Single replacements in a minibinder against an ABM domain-containing protein

The target was an ABM domain-containing protein from Alphaproteobacteria.

Target sequence: MILIEGTVRIPPANLEKARGVMEQMIRASRAEAGCIDYAYSVDVLDPGLIRVNERWESREALAAHFKTAHMATWRSFFPELGITDRSLRLYEADPEPI

Starting binder sequence: SEEEEEEAQIRSAAKALTVIFVKELGLSLEDEEVMEKFYEFAYTQTKLFYENDDFDSEELRAGFREILNETKGGKLSEEKYRSAVREFYYFMML

Backbone model:
Amino acid sequence: MILIEGTVRIPPANLEKARGVMEQMIRASRAEAGCIDYAYSVDVLDPGLIRVNERWESREALAAHFKTAHMATWRSFFPELGITDRSLRLYEADPEPI
Amino acid sequence: SEEEEEEAQIRSAAKALTVIFVKELGLSLEDEEVMEKFYEFAYTQTKLFYENDDFDSEELRAGFREILNETKGGKLSEEKYRSAVREFYYFMML
């Protein structure tokens, strides 16, 4: 299993503008073969900090994700939305049920 | 077609990456020569990524240096070039 986690920044003033695009990206990503989970969350204490969490079955599924039409659309909004300071990490891990 | 859709994706990514690179390297978005050179470079690197599912950090840094030398952007620290490479990685792979 592949886990991706981290943060990106967006000017808080752009969050309303970004919501529709983020929803489309999340819904389309969750529908991909090999996507286990895909989520963006706004930090309660820092409204400009978006936490990213993704889980993928394999590196092959993740590589296919990078080439999707919805990924290309999402990327095209980065300059307009002011998305910056991406700090993401990739882990290979097996989850343990709690 | 898949080829036409992929080409549209590459061009769209290259446009966004151009703005990201120019900003990260501290250059002006009003400089048409800078924007054009970074677009051509971003297009080439994105196309290679689509072909290989990977990229070459040294090739990216060398390209940034070459464009800056050509456009009078000045000499930047190696940390700045590495930062621009990280932006490409995050853009394309995460």

All structures and binding effects described here were computed, and none was measured.

The first mutant, L94Y, ranked worse than the starting design, which remained the incumbent. The replacement put a larger, aromatic side chain at the binder's C-terminus. Neither sequence could be placed reliably on the target, so no contact explained the difference.

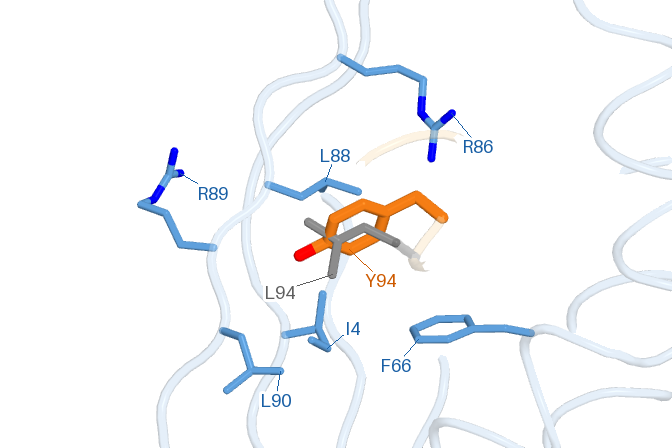
L94Y near target F66, R86 and L88, with the old side chain in gray, the new one in orange and target residues in blue. These views use one predicted model apiece and draw its polar contacts as dashes; only those that persist from model to model count as bonds in the text.

Y90D, in the binder's fourth helix, left the ranking about level. Whereas the incumbent had no dependable binding position, this mutant was placed with D90 against target R86. An acid is a plausible neighbor for arginine, but the contact brought no advantage and the replacement was not kept.

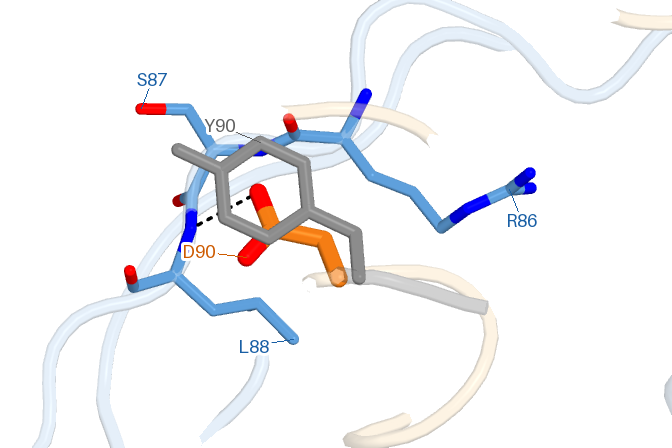
Y90D with target R86, S87 and L88.

With M93N, the predicted effect was negative. A flexible hydrophobic side chain in the fourth helix became a short polar amide. The binding position was uncertain before and after, leaving the cause unresolved.

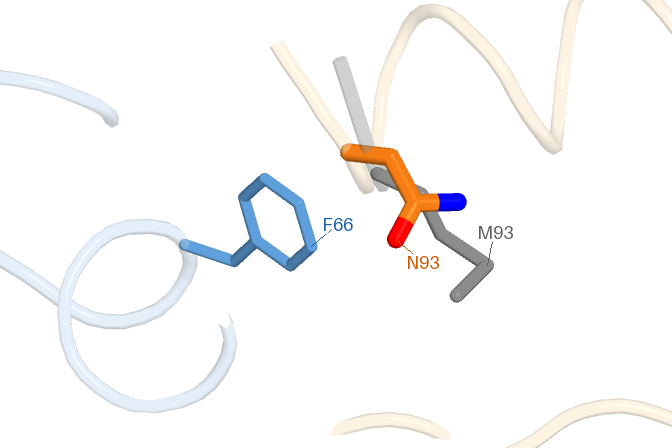
M93N with target F66.

Y90F had an essentially neutral predicted effect. Removing the hydroxyl gave a model in which the ring lay against target R86, S87 and L88. As with aspartate at this position, a defined placement did not suffice to displace the incumbent.

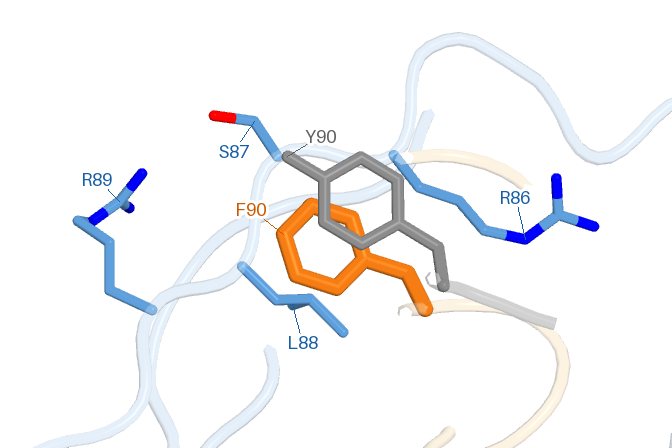
Y90F with target R86, S87, L88 and R89.

M92I ranked worse. Isoleucine branches close to the backbone and generally suits a helix less well than methionine, which may have mattered in the fourth helix. Neither design had a reliable placement against which to check that inference.

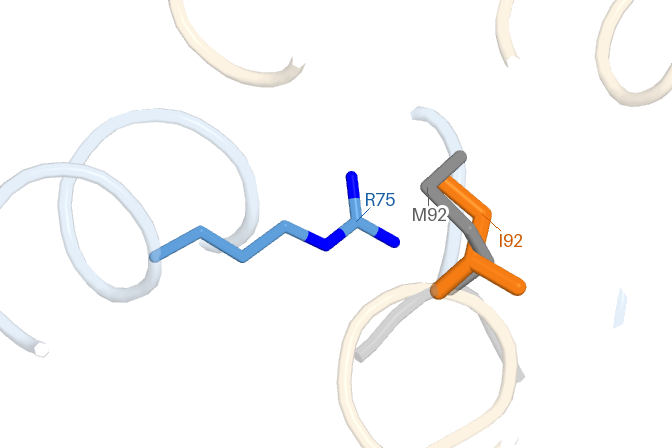
M92I with target R75.

The ranking was little changed by A16S, which added a hydroxyl to a small side chain in the binder's first helix. The position on the target stayed undetermined, so this said little about how serine would fit a formed interface. Alanine was retained.

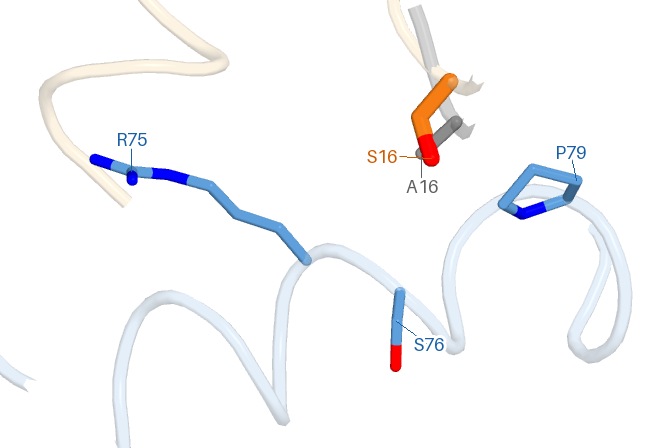
A16S with target R75, S76 and P79.

D53L ranked about the same as the incumbent. Exchanging a loop acid for leucine gave a defined complex, with the new side chain touching target A63 and K67. Alanine and the aliphatic stem of lysine can both accommodate a nonpolar neighbor, but the contact yielded no net gain and was not carried forward.

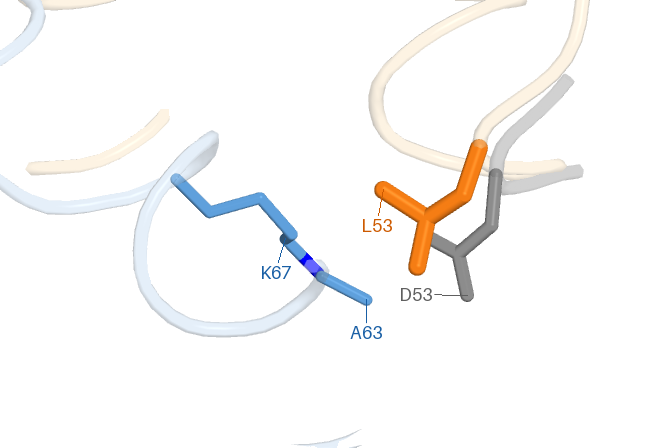
D53L with target A63 and K67.

I20E made the modelled interaction much stronger. The isoleucine design had lacked a settled position, whereas the mutant docked with E20, in the first helix, forming a salt bridge to target R86. Pairing with this arginine probably helped to fix the binder's orientation in a way that a hydrocarbon side chain could not. The I20E mutant became the incumbent and the background for the mutants that followed.

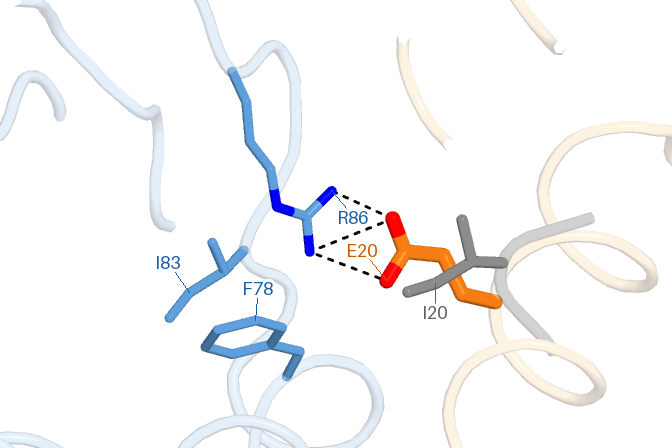
I20E with target F78, I83 and R86.

The modelled interface deteriorated sharply with V19A. In the incumbent, V19 of the first helix rested on target P79, and after the replacement the binder could no longer be placed reliably. Alanine was probably too short to maintain this nonpolar contact with the proline ring.

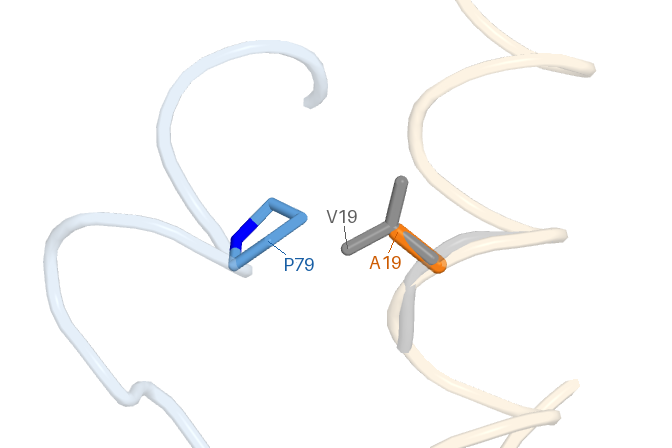
V19A with target P79, the mutant overlaid on the earlier design's pose.

Y90M made no appreciable difference to the ranking. Y90 had contacted target R86, S87 and L88 and formed a hydrogen bond to the L88 backbone. Methionine kept the contacts with R86 and L88 but lost the rest, while binder F91 gained contact with R86. The hydrogen bond therefore appeared dispensable, although the incumbent's tyrosine stayed.

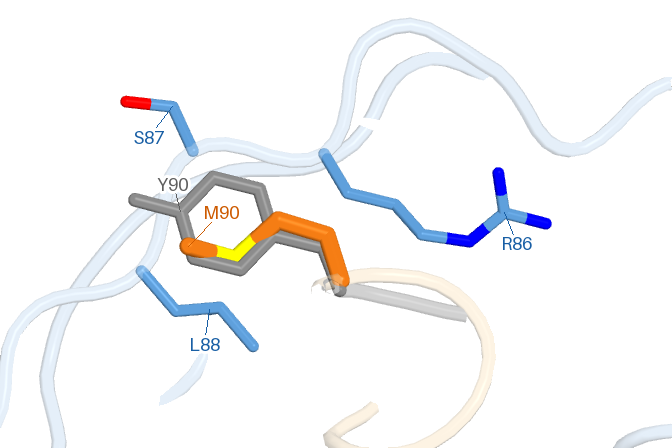
Y90M with target R86, S87 and L88.

For A16N, the predicted effect was strongly negative. Binder A16 had sat against target P79, and the mutant lost its defined binding position. The larger polar amide probably fitted poorly beside the proline. Serine had been neutral here, but it is smaller and was tried before the binder had a settled placement.

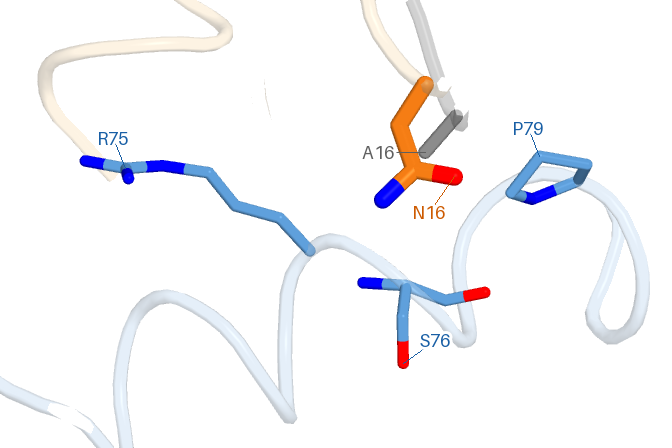
A16N with target R75, S76 and P79.

Y50L weakened the modelled interaction. In the binder's second helix, leucine preserved both the tyrosine's packing against target K67 and its backbone hydrogen bond to that residue. Binder L94 even gained a backbone hydrogen bond to target Y40 and a contact with V52. These contacts did not account for the decline, and tyrosine was retained.

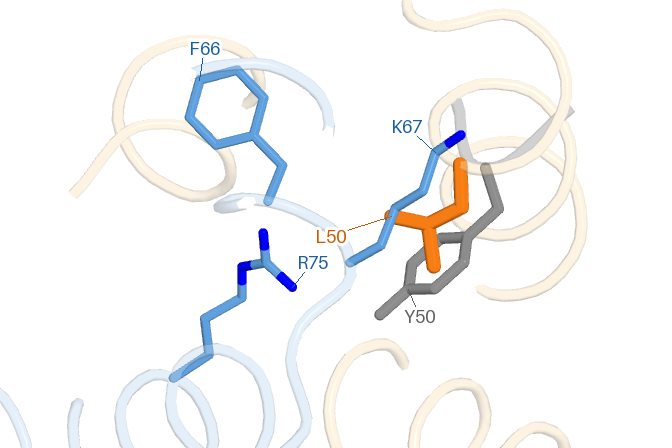
Y50L with target F66, K67 and R75.

F91M ranked far worse. From the fourth helix, the F91 ring had lain against target R75 and F78, whereas the mutant had no trustworthy placement. A flat aromatic ring suits both arginine and phenylalanine partners, and flexible methionine evidently could not supply the same fit despite being hydrophobic.

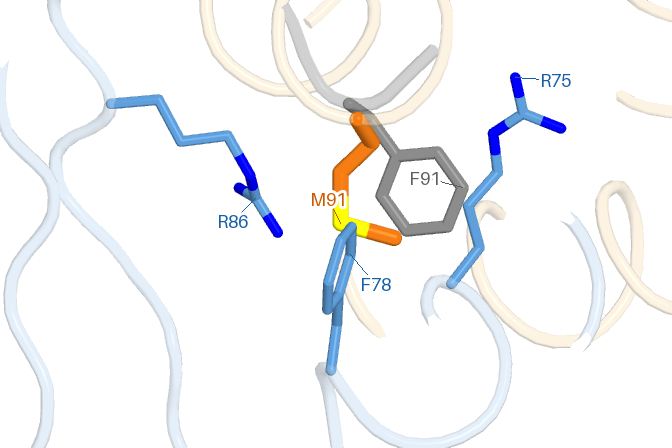
F91M with target R75, F78 and R86, the mutant overlaid on the earlier design's pose.

E87A caused a large deterioration in the modelled interface. E87, in the fourth helix, had formed a salt bridge with target R86 while lying near the like-charged target D85. Alanine removed both the attraction and the possible repulsion, and the binding position became uncertain. In this incumbent, the attraction seemed to matter more.

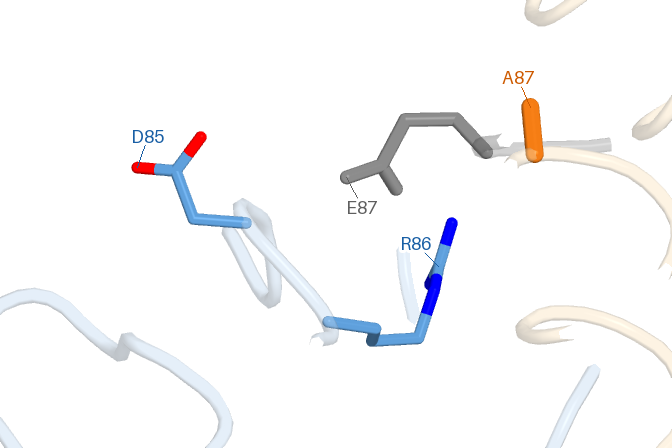
E87A with target D85 and R86.

Reversing the same charge with E87R made the modelled interaction much weaker. Arginine could in principle have paired with target D85, but it would also have faced the positive R86, and no reliable complex emerged. Since alanine had also fared badly, loss of the glutamate was the simplest shared explanation.

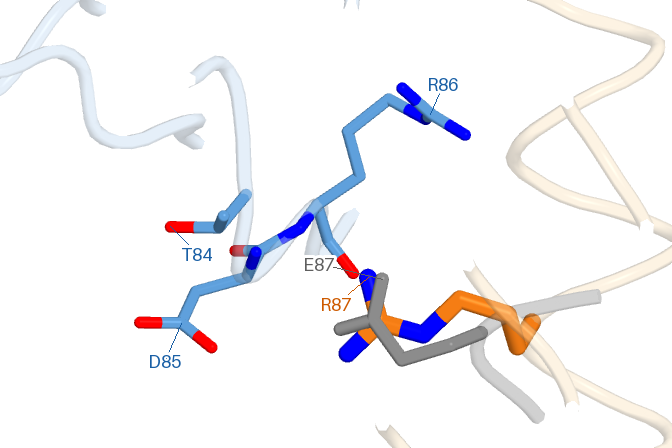
E87R with target T84, D85 and R86.

F49M had a large negative predicted effect. F49, in the second helix, had contacted target F66, whereas methionine made no persistent contact with the target. A new contact between binder L94 and target V52 did not compensate. The result suggested that F66 was better matched by another aromatic ring.

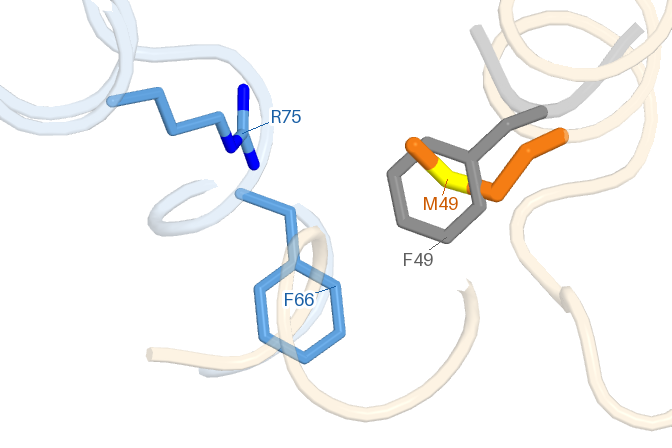
F49M with target F66 and R75.

With E58P, the modelled interface improved greatly. Neither glutamate nor proline at this site in the third helix consistently touched the target, so the effect appeared indirect. Binder F55 gained contacts with target A63 and F66, and binder F91 with target R86, while the salt bridge from binder E87 to R86 was lost. Proline restricts the backbone and is often tolerated near the start of a helix, so it may have positioned the preceding loop that carries F55. This mutant, bearing I20E/E58P, became the incumbent.

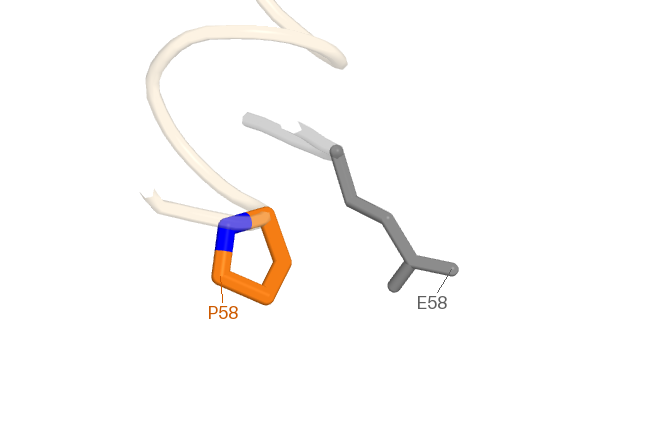
E58P, with the old binder overlaid on the new pose and no target residue near enough to be drawn.

A62E ranked far worse than that incumbent. This third-helix position had no lasting target contact with either side chain, and the mutant gained a hydrogen bond from the backbone of binder N52 to target K67. The contacts did not explain the loss, although the larger, charged residue may have disturbed the binder's own structure.

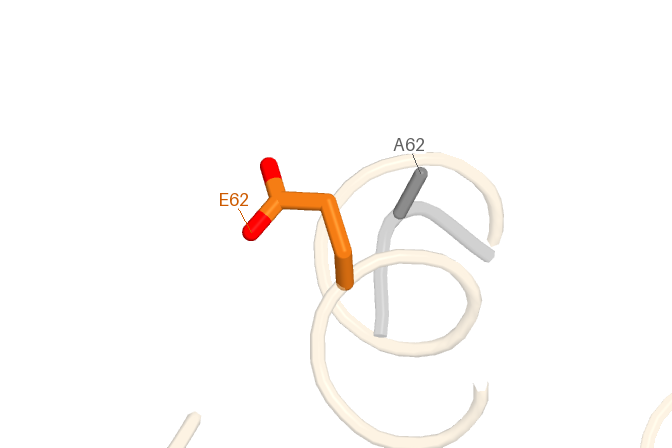
A62E, with no target residue near enough to be drawn.

The best design overall was I20E/E58P. It ranked far better than the starting design, and its interface was predicted with confidence.

Final binder sequence: SEEEEEEAQIRSAAKALTVEFVKELGLSLEDEEVMEKFYEFAYTQTKLFYENDDFDSPELRAGFREILNETKGGKLSEEKYRSAVREFYYFMML

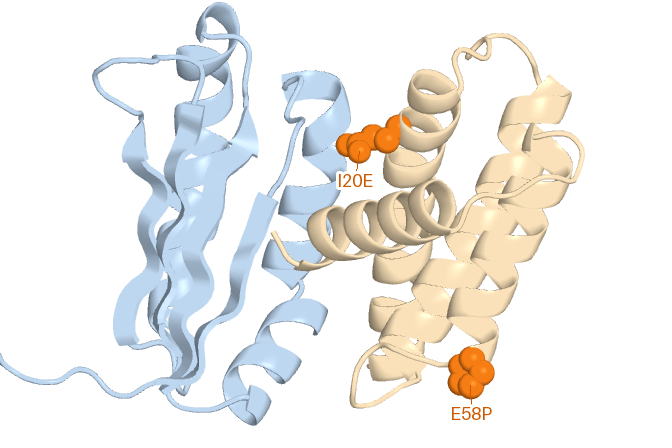
The final complex, with the target in pale blue, the binder in pale orange and the side chains that differ from the start as orange spheres.

Taken together, the predictions favored a largely hydrophobic and aromatic interface with an acid at binder position 20 to pair with target R86. They also favored keeping E87, although its salt bridge was absent from the final model and its value there was untested. Target P79 was best served by compact nonpolar residues, A16 and V19 of the binder. Aromatic rings were preferred at binder F49, against target F66, and at binder F91, against target R75, F78 and R86. Binder Y50 outranked leucine beside target K67 and, in the final model, also formed a hydrogen bond to target R75. Away from the target, proline at binder position 58 was favored, and it brought binder F55 against target A63 and F66.

The binder's C-terminus carried much of the remaining interface. M92 lay against target R75 and bonded to it through the backbone, and M93 contacted target F66. L94 sat among target V8, V52, W74, F78, R86 and L88, with backbone hydrogen bonds to target Y38 and Y40. The predictions favored keeping these flexible or aliphatic hydrophobic residues over isoleucine, asparagine and tyrosine, respectively, though those comparisons preceded a settled pose. Binder Y90 tolerated several side chains, and binder Q9, which touched target A72, was not varied. The changes most strongly disfavored on the binder were shortening V19, placing an amide at position 16, substituting methionine for F49 or F91, removing or reversing the charge of E87 while it paired with target R86, and introducing glutamate at position 62.